# Residue swaps in a minibinder against a Clostridium phage head completion protein

The binder covers a surface of strands, adjoining loops and a short helical stretch on a phage head completion protein from Clostridium. Aromatic and leucine side chains lie there among polar and charged ones, facing a two-helix minibinder of 66 residues. All structures are computed, and every statement about binding rests on a predicted score for the interface, not on a measurement.

Target sequence: MELIQKQMLRGDYMLITNQLNQRAELWGMIEFKNELEETDIKEDRIKDLVYCNILPQSVVKTSTPISEGYEYTHRFKVRLKSIENPKLDMFFIFKEQKFSFKYWEPDYKNNEFLYIFCELKLE

Starting binder: QEEEDEDELSALEEVYDMAQFHADNMAFLLEKAVEKGDLEKFKKTIRYFARKFRNIAEFIEEELEQ

This is the structural model for those sequences.
């Protein structure tokens, strides 16, 4: 950890704490040709690395009532371009745990970030 | 020498971060299960995290002392 980075934390604490410095894998359903040459689907890794920031539900406060219809445990913040078409069959692998996509919304400010609300799967 | 010490410290910090993350998640999910009176969810959560902590302990034993 660089000394300069630590000293800057005091001056830009909110920006640095929101930095996307955690790493997760993105998984989902992809199409492939099976042994009968028919189009089929399988669960596979879509991206080896998505930079993110993860917060537990107990820390997240949202102004939208959408959380009433969705049980989630964690919120992932990612760059909007890193996941261009989120789907309900997608999940993150982070620290050897599976986080299934439940809901997502862009960050209203500047549209650079995407929030993905996930449920930790106990598999 | 100091570079090797920083790498070892970084690996130990990763183990600490993993363990802390699992512990926090277990506490949160167990609390939710108790609030809902959901015994099956409570048991499932305990079994899941018991496995996760066992894996961490095995990693520690293999990497740090043999």
């Amino acid at each position: 950890m660089e000394l300069i980075q630590k000293q800057m934390l005091r001056g830009d604490y909110m920006l640095i704490t929101n930095q996307l410095n955690q790493r997760a894998e993105l998984w989902g359903m992809i199409e492939f040709k099976n042994e009968l040459e028919e189009t089929d689907i399988k669960e596979d890794r879509i991206k080896d690395l998505v930079y993110c920031n993860i917060l537990p539900q107990s820390v997240v406060k949202t102004s939208t009532p959408i959380s009433e219809g969705y049980e989630y445990t964690h919120r992932f913040k990612v760059r909007l371009k890193s996941i261009e078409n989120p789907k309900l069959d997608m999940f993150f692998i982070f620290k050897e745990q599976k986080f299934s996509f439940k809901y997502w919304e862009p960050d209203y400010k500047n549209n650079e970030f995407l929030y993905i609300f996930c449920e930790l799967k106990l598999e | 020498q100091e570079e090797e010490d920083e790498d070892e410290l970084s690996a130990l910090e990763e183990v600490y971060d993993m363990a802390q993350f699992h512990a926090d998640n277990m506490a949160f999910l167990l609390e939710k299960a108790v609030e809902k009176g959901d015994l099956e969810k409570f048991k499932k959560t305990i079994r899941y995290f018991a496995r996760k902590f066992r894996n961490i302990a095995e990693f520690i034993e293999e990497e740090l002392e043999q």

Each variant is made from, and compared with, the best design so far, called the incumbent. Residues belong to the binder unless marked as the target's.

Variant 1. With F21H, H22R and R51L, the binder is predicted to bind much more weakly. In the starting design, F21 on helix 1 rests against target H74, F94, K95, Q97 and F99, while H22 hydrogen-bonds to target Q97 and R51 on helix 2 to the backbone of target E123. The variant cannot be placed reliably. A more polar ring may suit that aromatic patch poorly, but no swap is isolated.

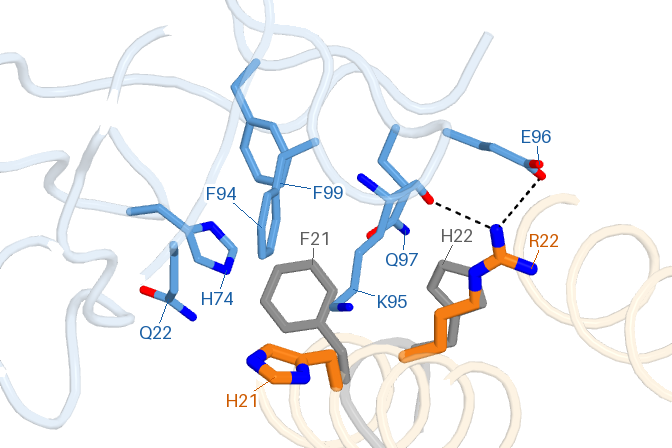
F21H and H22R near target H74, F94, Q97 and F99, with old side chains gray, new ones orange and target residues blue. Each close-up shows one of several predicted models, with close polar atoms joined by dashes; a bond that most other predictions lack is treated as absent in the text.

Variant 2. E2N is predicted to be tolerated, with no gain, and is not kept. Neither side chain at this end of helix 1 holds a contact with the target.

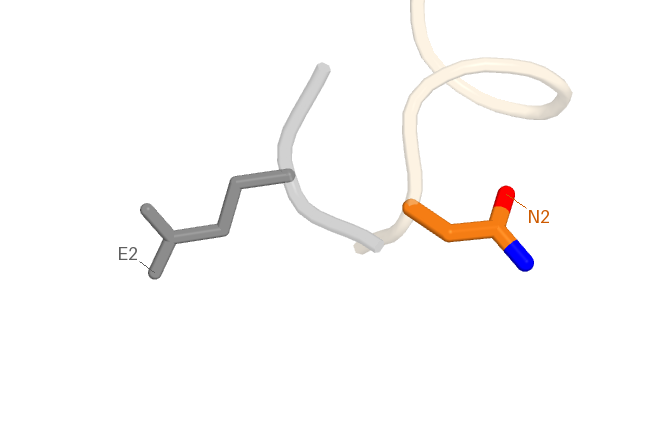
E2N, with the old binder laid onto the new pose and no target residue near enough to draw.

Variant 3. F21R, F28E and K52F together are far inferior by the score, and leave the binding mode uncertain. Charges replace the ring at the aromatic patch and the ring lying against target Q57 and T73. On helix 2, phenylalanine cannot reproduce the side-chain hydrogen bond from K52 to the backbone of target E96. Any of these could explain the loss.

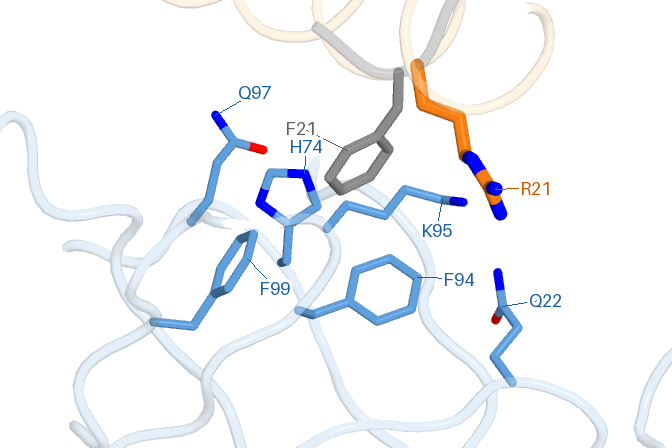
F21R, overlaid on the earlier pose, beside target H74, F94 and F99.

Variant 4. D17S leaves predicted binding about the same and is set aside. On helix 1, the aspartate only grazes target K95, whereas serine hydrogen-bonds to it. Such a bond may add little where water competes for both partners.

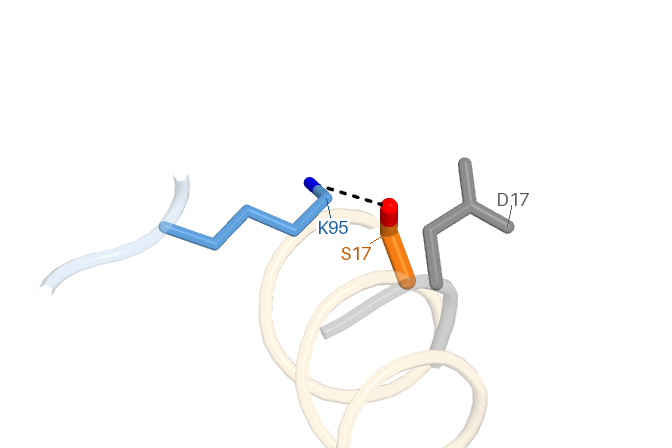
D17S beside target K95.

Variant 5. F49Y is level with the incumbent by the score, so the starting design stays. F49 on helix 2 brushes target Q97, L120 and L122. The added hydroxyl bonds to target Q97, but F21 loses contact with target H74, and the changes may offset each other.

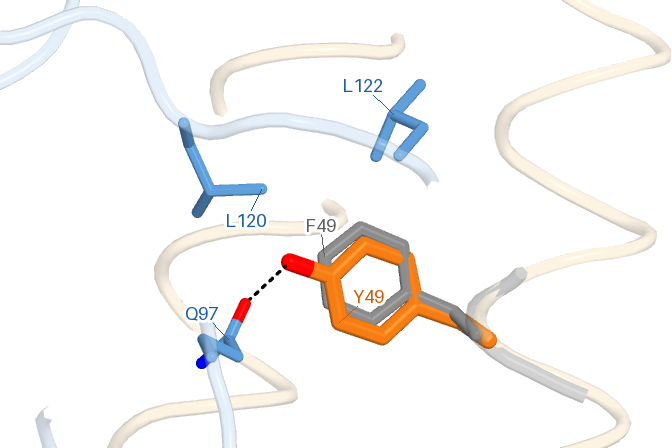
F49Y with target Q97, L120 and L122.

Variant 6. The combination of M18L, F28G and F49R is predicted to be very damaging. M18 on helix 1 lies against target K95 and E96 in the incumbent, but the variant has no dependable placement. Glycine removes the F28 ring and may loosen the helix, while arginine brings charge near the target's leucines. Their effects cannot be separated.

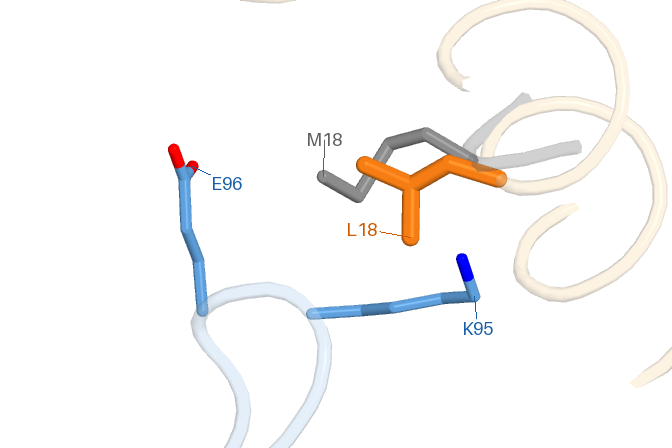
M18L, overlaid on the earlier pose, next to target K95 and E96.

Variant 7. The F59W variant is predicted to bind more tightly and becomes the incumbent. Neither ring at this helix 2 position keeps contact with the target. Elsewhere, F21 parts from target H74 and H22 loses its hydrogen bond to target Q97, so the contacts do not explain the gain.

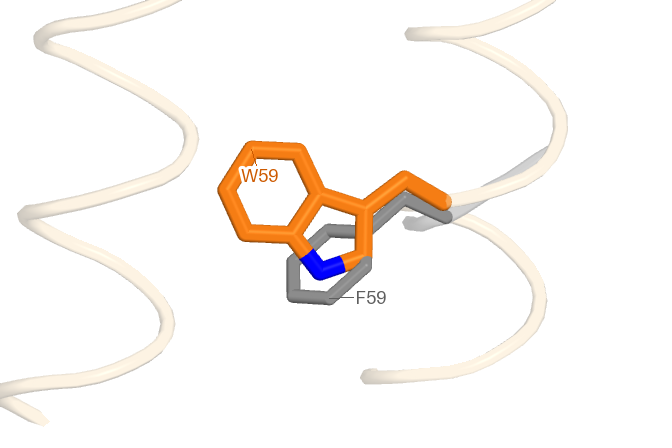
F59W, with no target residue within drawing range.

Variant 8. Much weaker binding is predicted for D17G, F21N, K36A and T45N, with no trustworthy model of the complex. In the incumbent, D17 and T45 only skim target K95 and L122, respectively, and K36 has no lasting contact. Removing the F21 ring from target F94 and F99 is therefore a plausible cause, though unproven.

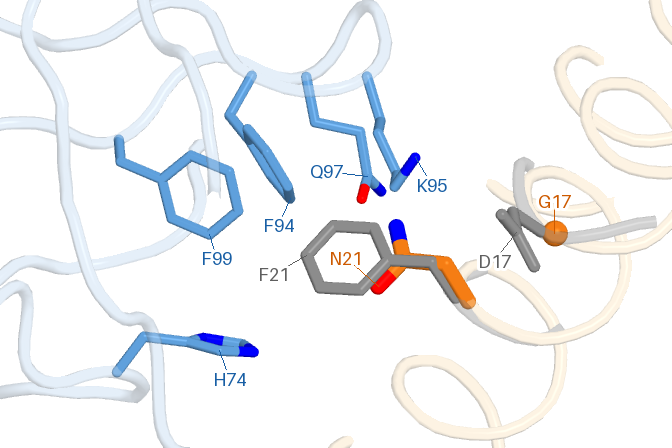
F21N and D17G, overlaid on the earlier pose, near target F94, K95 and F99.

Variant 9. F28R, D38N and Y48F give a design far inferior by the score. On helix 2, F48 still meets target L122 and E123 but lacks the hydroxyl that bonds to target Q97. R28 trades packing against target Q57, S58 and T73 for contact with target P56 and a hydrogen bond to target S58, while loop position 38 stays out of the interface. New contacts from H22, L29 and K32 do not compensate. The missing hydroxyl and the added charge are both suspects.

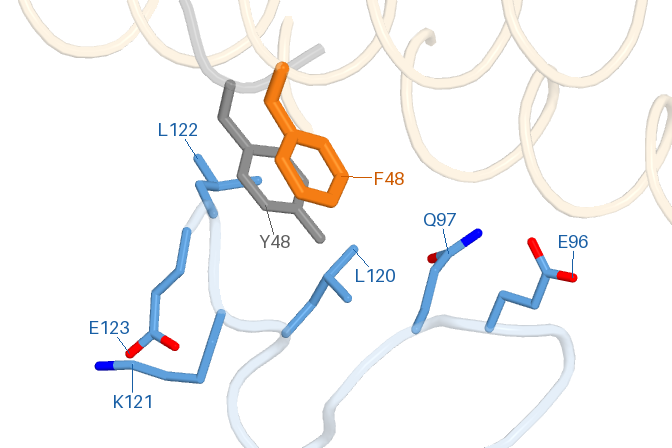
Y48F among target Q97, L120, L122 and E123.

Variant 10. H22Y alone is predicted to be strongly damaging. H22 leans on target Q97, and the larger ring may fit poorly in this particular design, but the variant's position is too uncertain to show a cause.

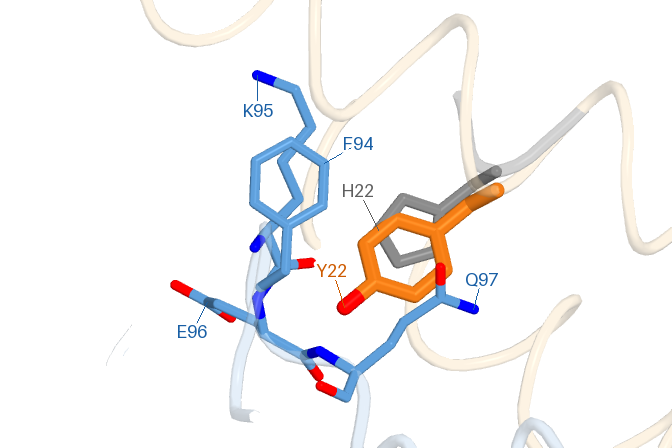
H22Y, overlaid on the earlier pose, with target F94, K95, E96 and Q97.

Variant 11. E2N, H22Y, E31G and K41E are jointly predicted to be advantageous, and all are carried forward. Y22 keeps the contact with target Q97 and hydrogen-bonds to the backbone of target K95, while F21 leaves target Q97. Positions 2 and 31 make no regular contact, and E41 gives up the lysine's faint touch on target E119 and L122. Since H22Y alone fares badly, its effect appears to depend on the accompanying swaps, in a way the contacts do not reveal.

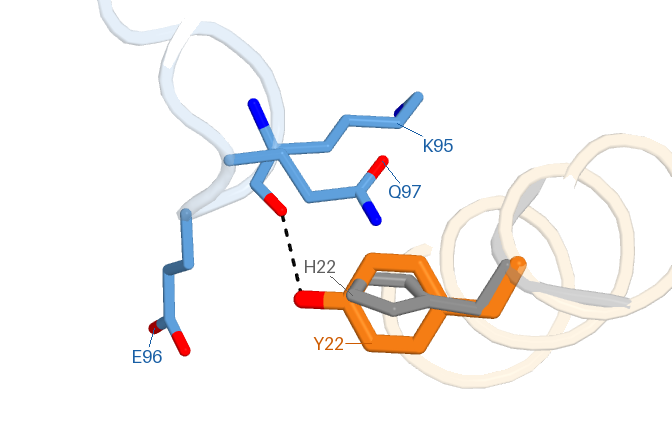
H22Y beside target K95, E96 and Q97.

Variant 12. A binder carrying F21L, F28H and L29F is predicted to bind far more weakly, and settles into no clear pose. Leucine may cover the aromatic patch less well than F21, histidine makes position 28 more polar, and phenylalanine adds bulk where L29 lightly meets target T73, L120 and L122. No single swap can be blamed.

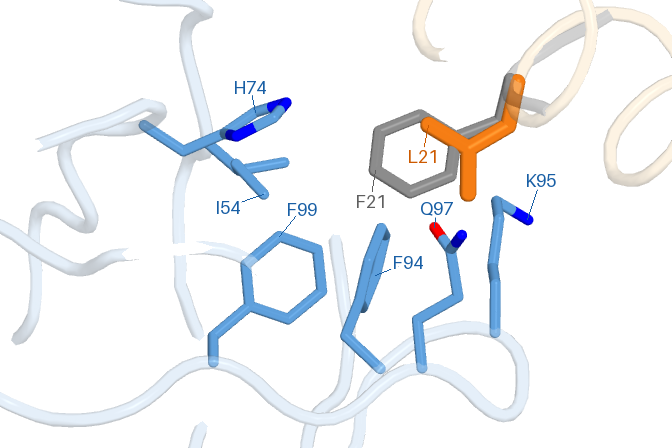
F21L, overlaid on the earlier pose, among target I54, H74, F94 and F99.

Variant 13. M18R, F28V and K32I are superior by the score and form the new incumbent. R18 retains methionine's packing against target K95 and E96 and adds a salt bridge to the latter. V28 touches target P56 instead of target Q57, S58 and T73, and I32 reaches target Q57, where K32 had no stable partner. N25 also gains packing against target H74, and L29 against target T73. Charge pairing and a closer seating of helix 1 may both contribute.

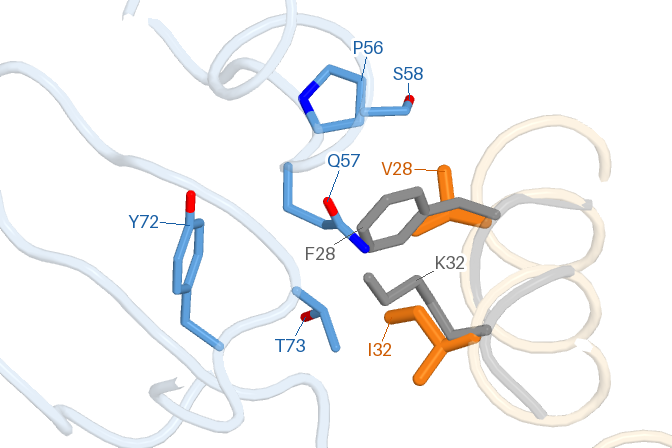
F28V and K32I, with the old binder laid onto the new pose, near target P56, Q57, S58 and T73.

Variant 14. E3D makes no appreciable difference to the score, and the incumbent stands. The swap shortens an acidic side chain early in helix 1 that engages the target in neither form.

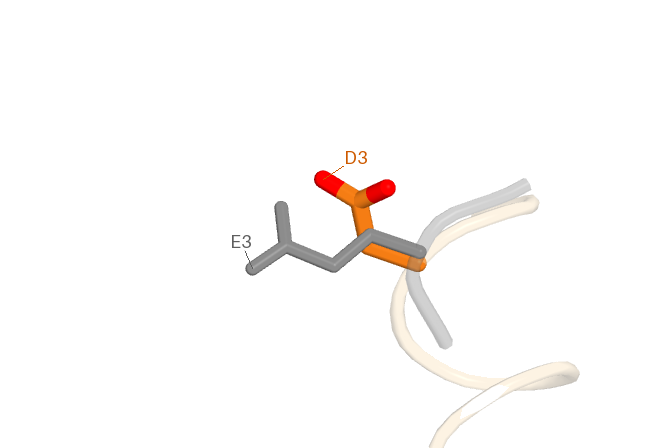
E3D, with the old binder laid onto the new pose and no target residue close enough to show.

Variant 15. Y16R, Y22M and L29Q are predicted to be severely damaging, and no reliable complex emerges. Y16 has no consistent target contact, but methionine cannot supply the Y22 hydroxyl's bond to the target K95 backbone. Glutamine puts an amide where L29 fits against target T73, L120 and L122. Either interface change could account for the drop.

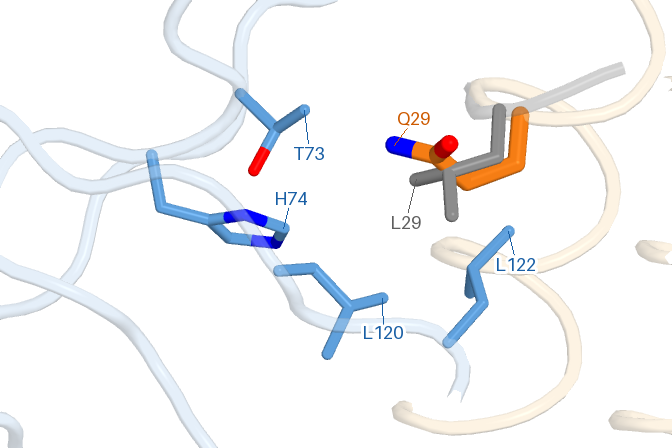
L29Q with target T73, H74, L120 and L122.

Variant 16. L64I is predicted to be tolerated without benefit and is not adopted. This helix 2 position stays clear of the interface, and a new contact between E35 and target Y70 brings no evident gain.

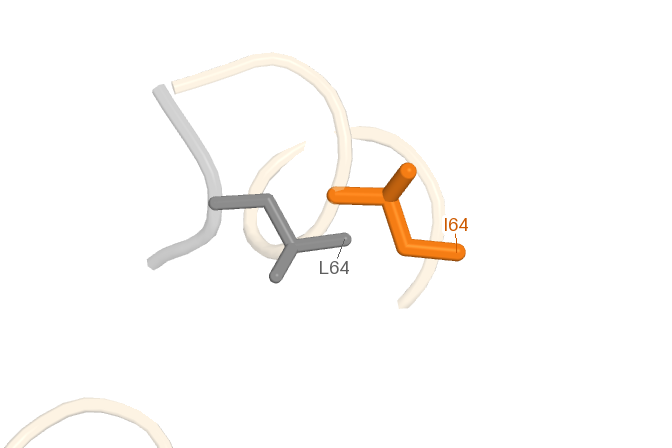
L64I, with no target residue near enough to appear.

The best design is variant 13, which carries E2N, M18R, H22Y, F28V, E31G, K32I, K41E and F59W. It is predicted to bind far more tightly than the starting design, and its interface is modelled with confidence.

Final binder: QNEEDEDELSALEEVYDRAQFYADNMAVLLGIAVEKGDLEEFKKTIRYFARKFRNIAEWIEEELEQ

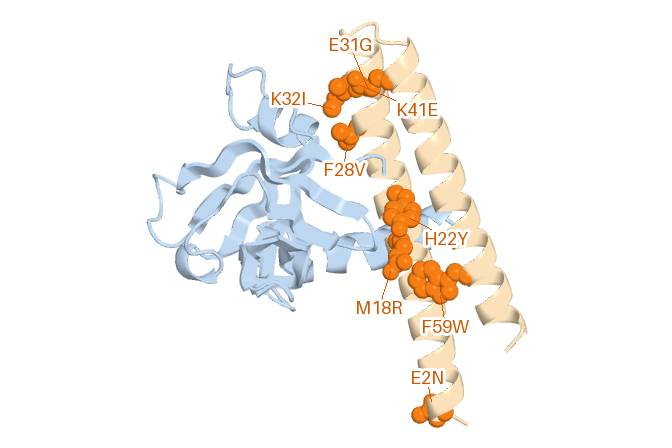
The whole final complex, with the target pale blue, the binder pale orange and side chains that differ from the start as orange spheres.

Against this target, the predictions favor a helix 1 that presents phenylalanine at 21 to target F94 and F99, and leucine at 29 to target T73, L120 and L122. They favor, as a group, arginine at 18 beside target E96 and branched nonpolar side chains at 28 and 32 against target P56 and Q57. Tyrosine at 22 is favored only in company with other swaps, and tryptophan at 59 for reasons the contacts leave open.

Polar contacts complete the modelled interface. D17 pairs with target K95, and N25, never varied, hydrogen-bonds to target H74 and Q97. On helix 2, Y48 bonds to target Q97 and joins K44 against target L122, while R51 and K52 bond to the target's backbone. The predictions argue against replacing F21, making positions 28 or 29 polar, or stripping hydrogen-bonding groups from 48, 51 and 52, although each of these cautions comes from variants with several swaps.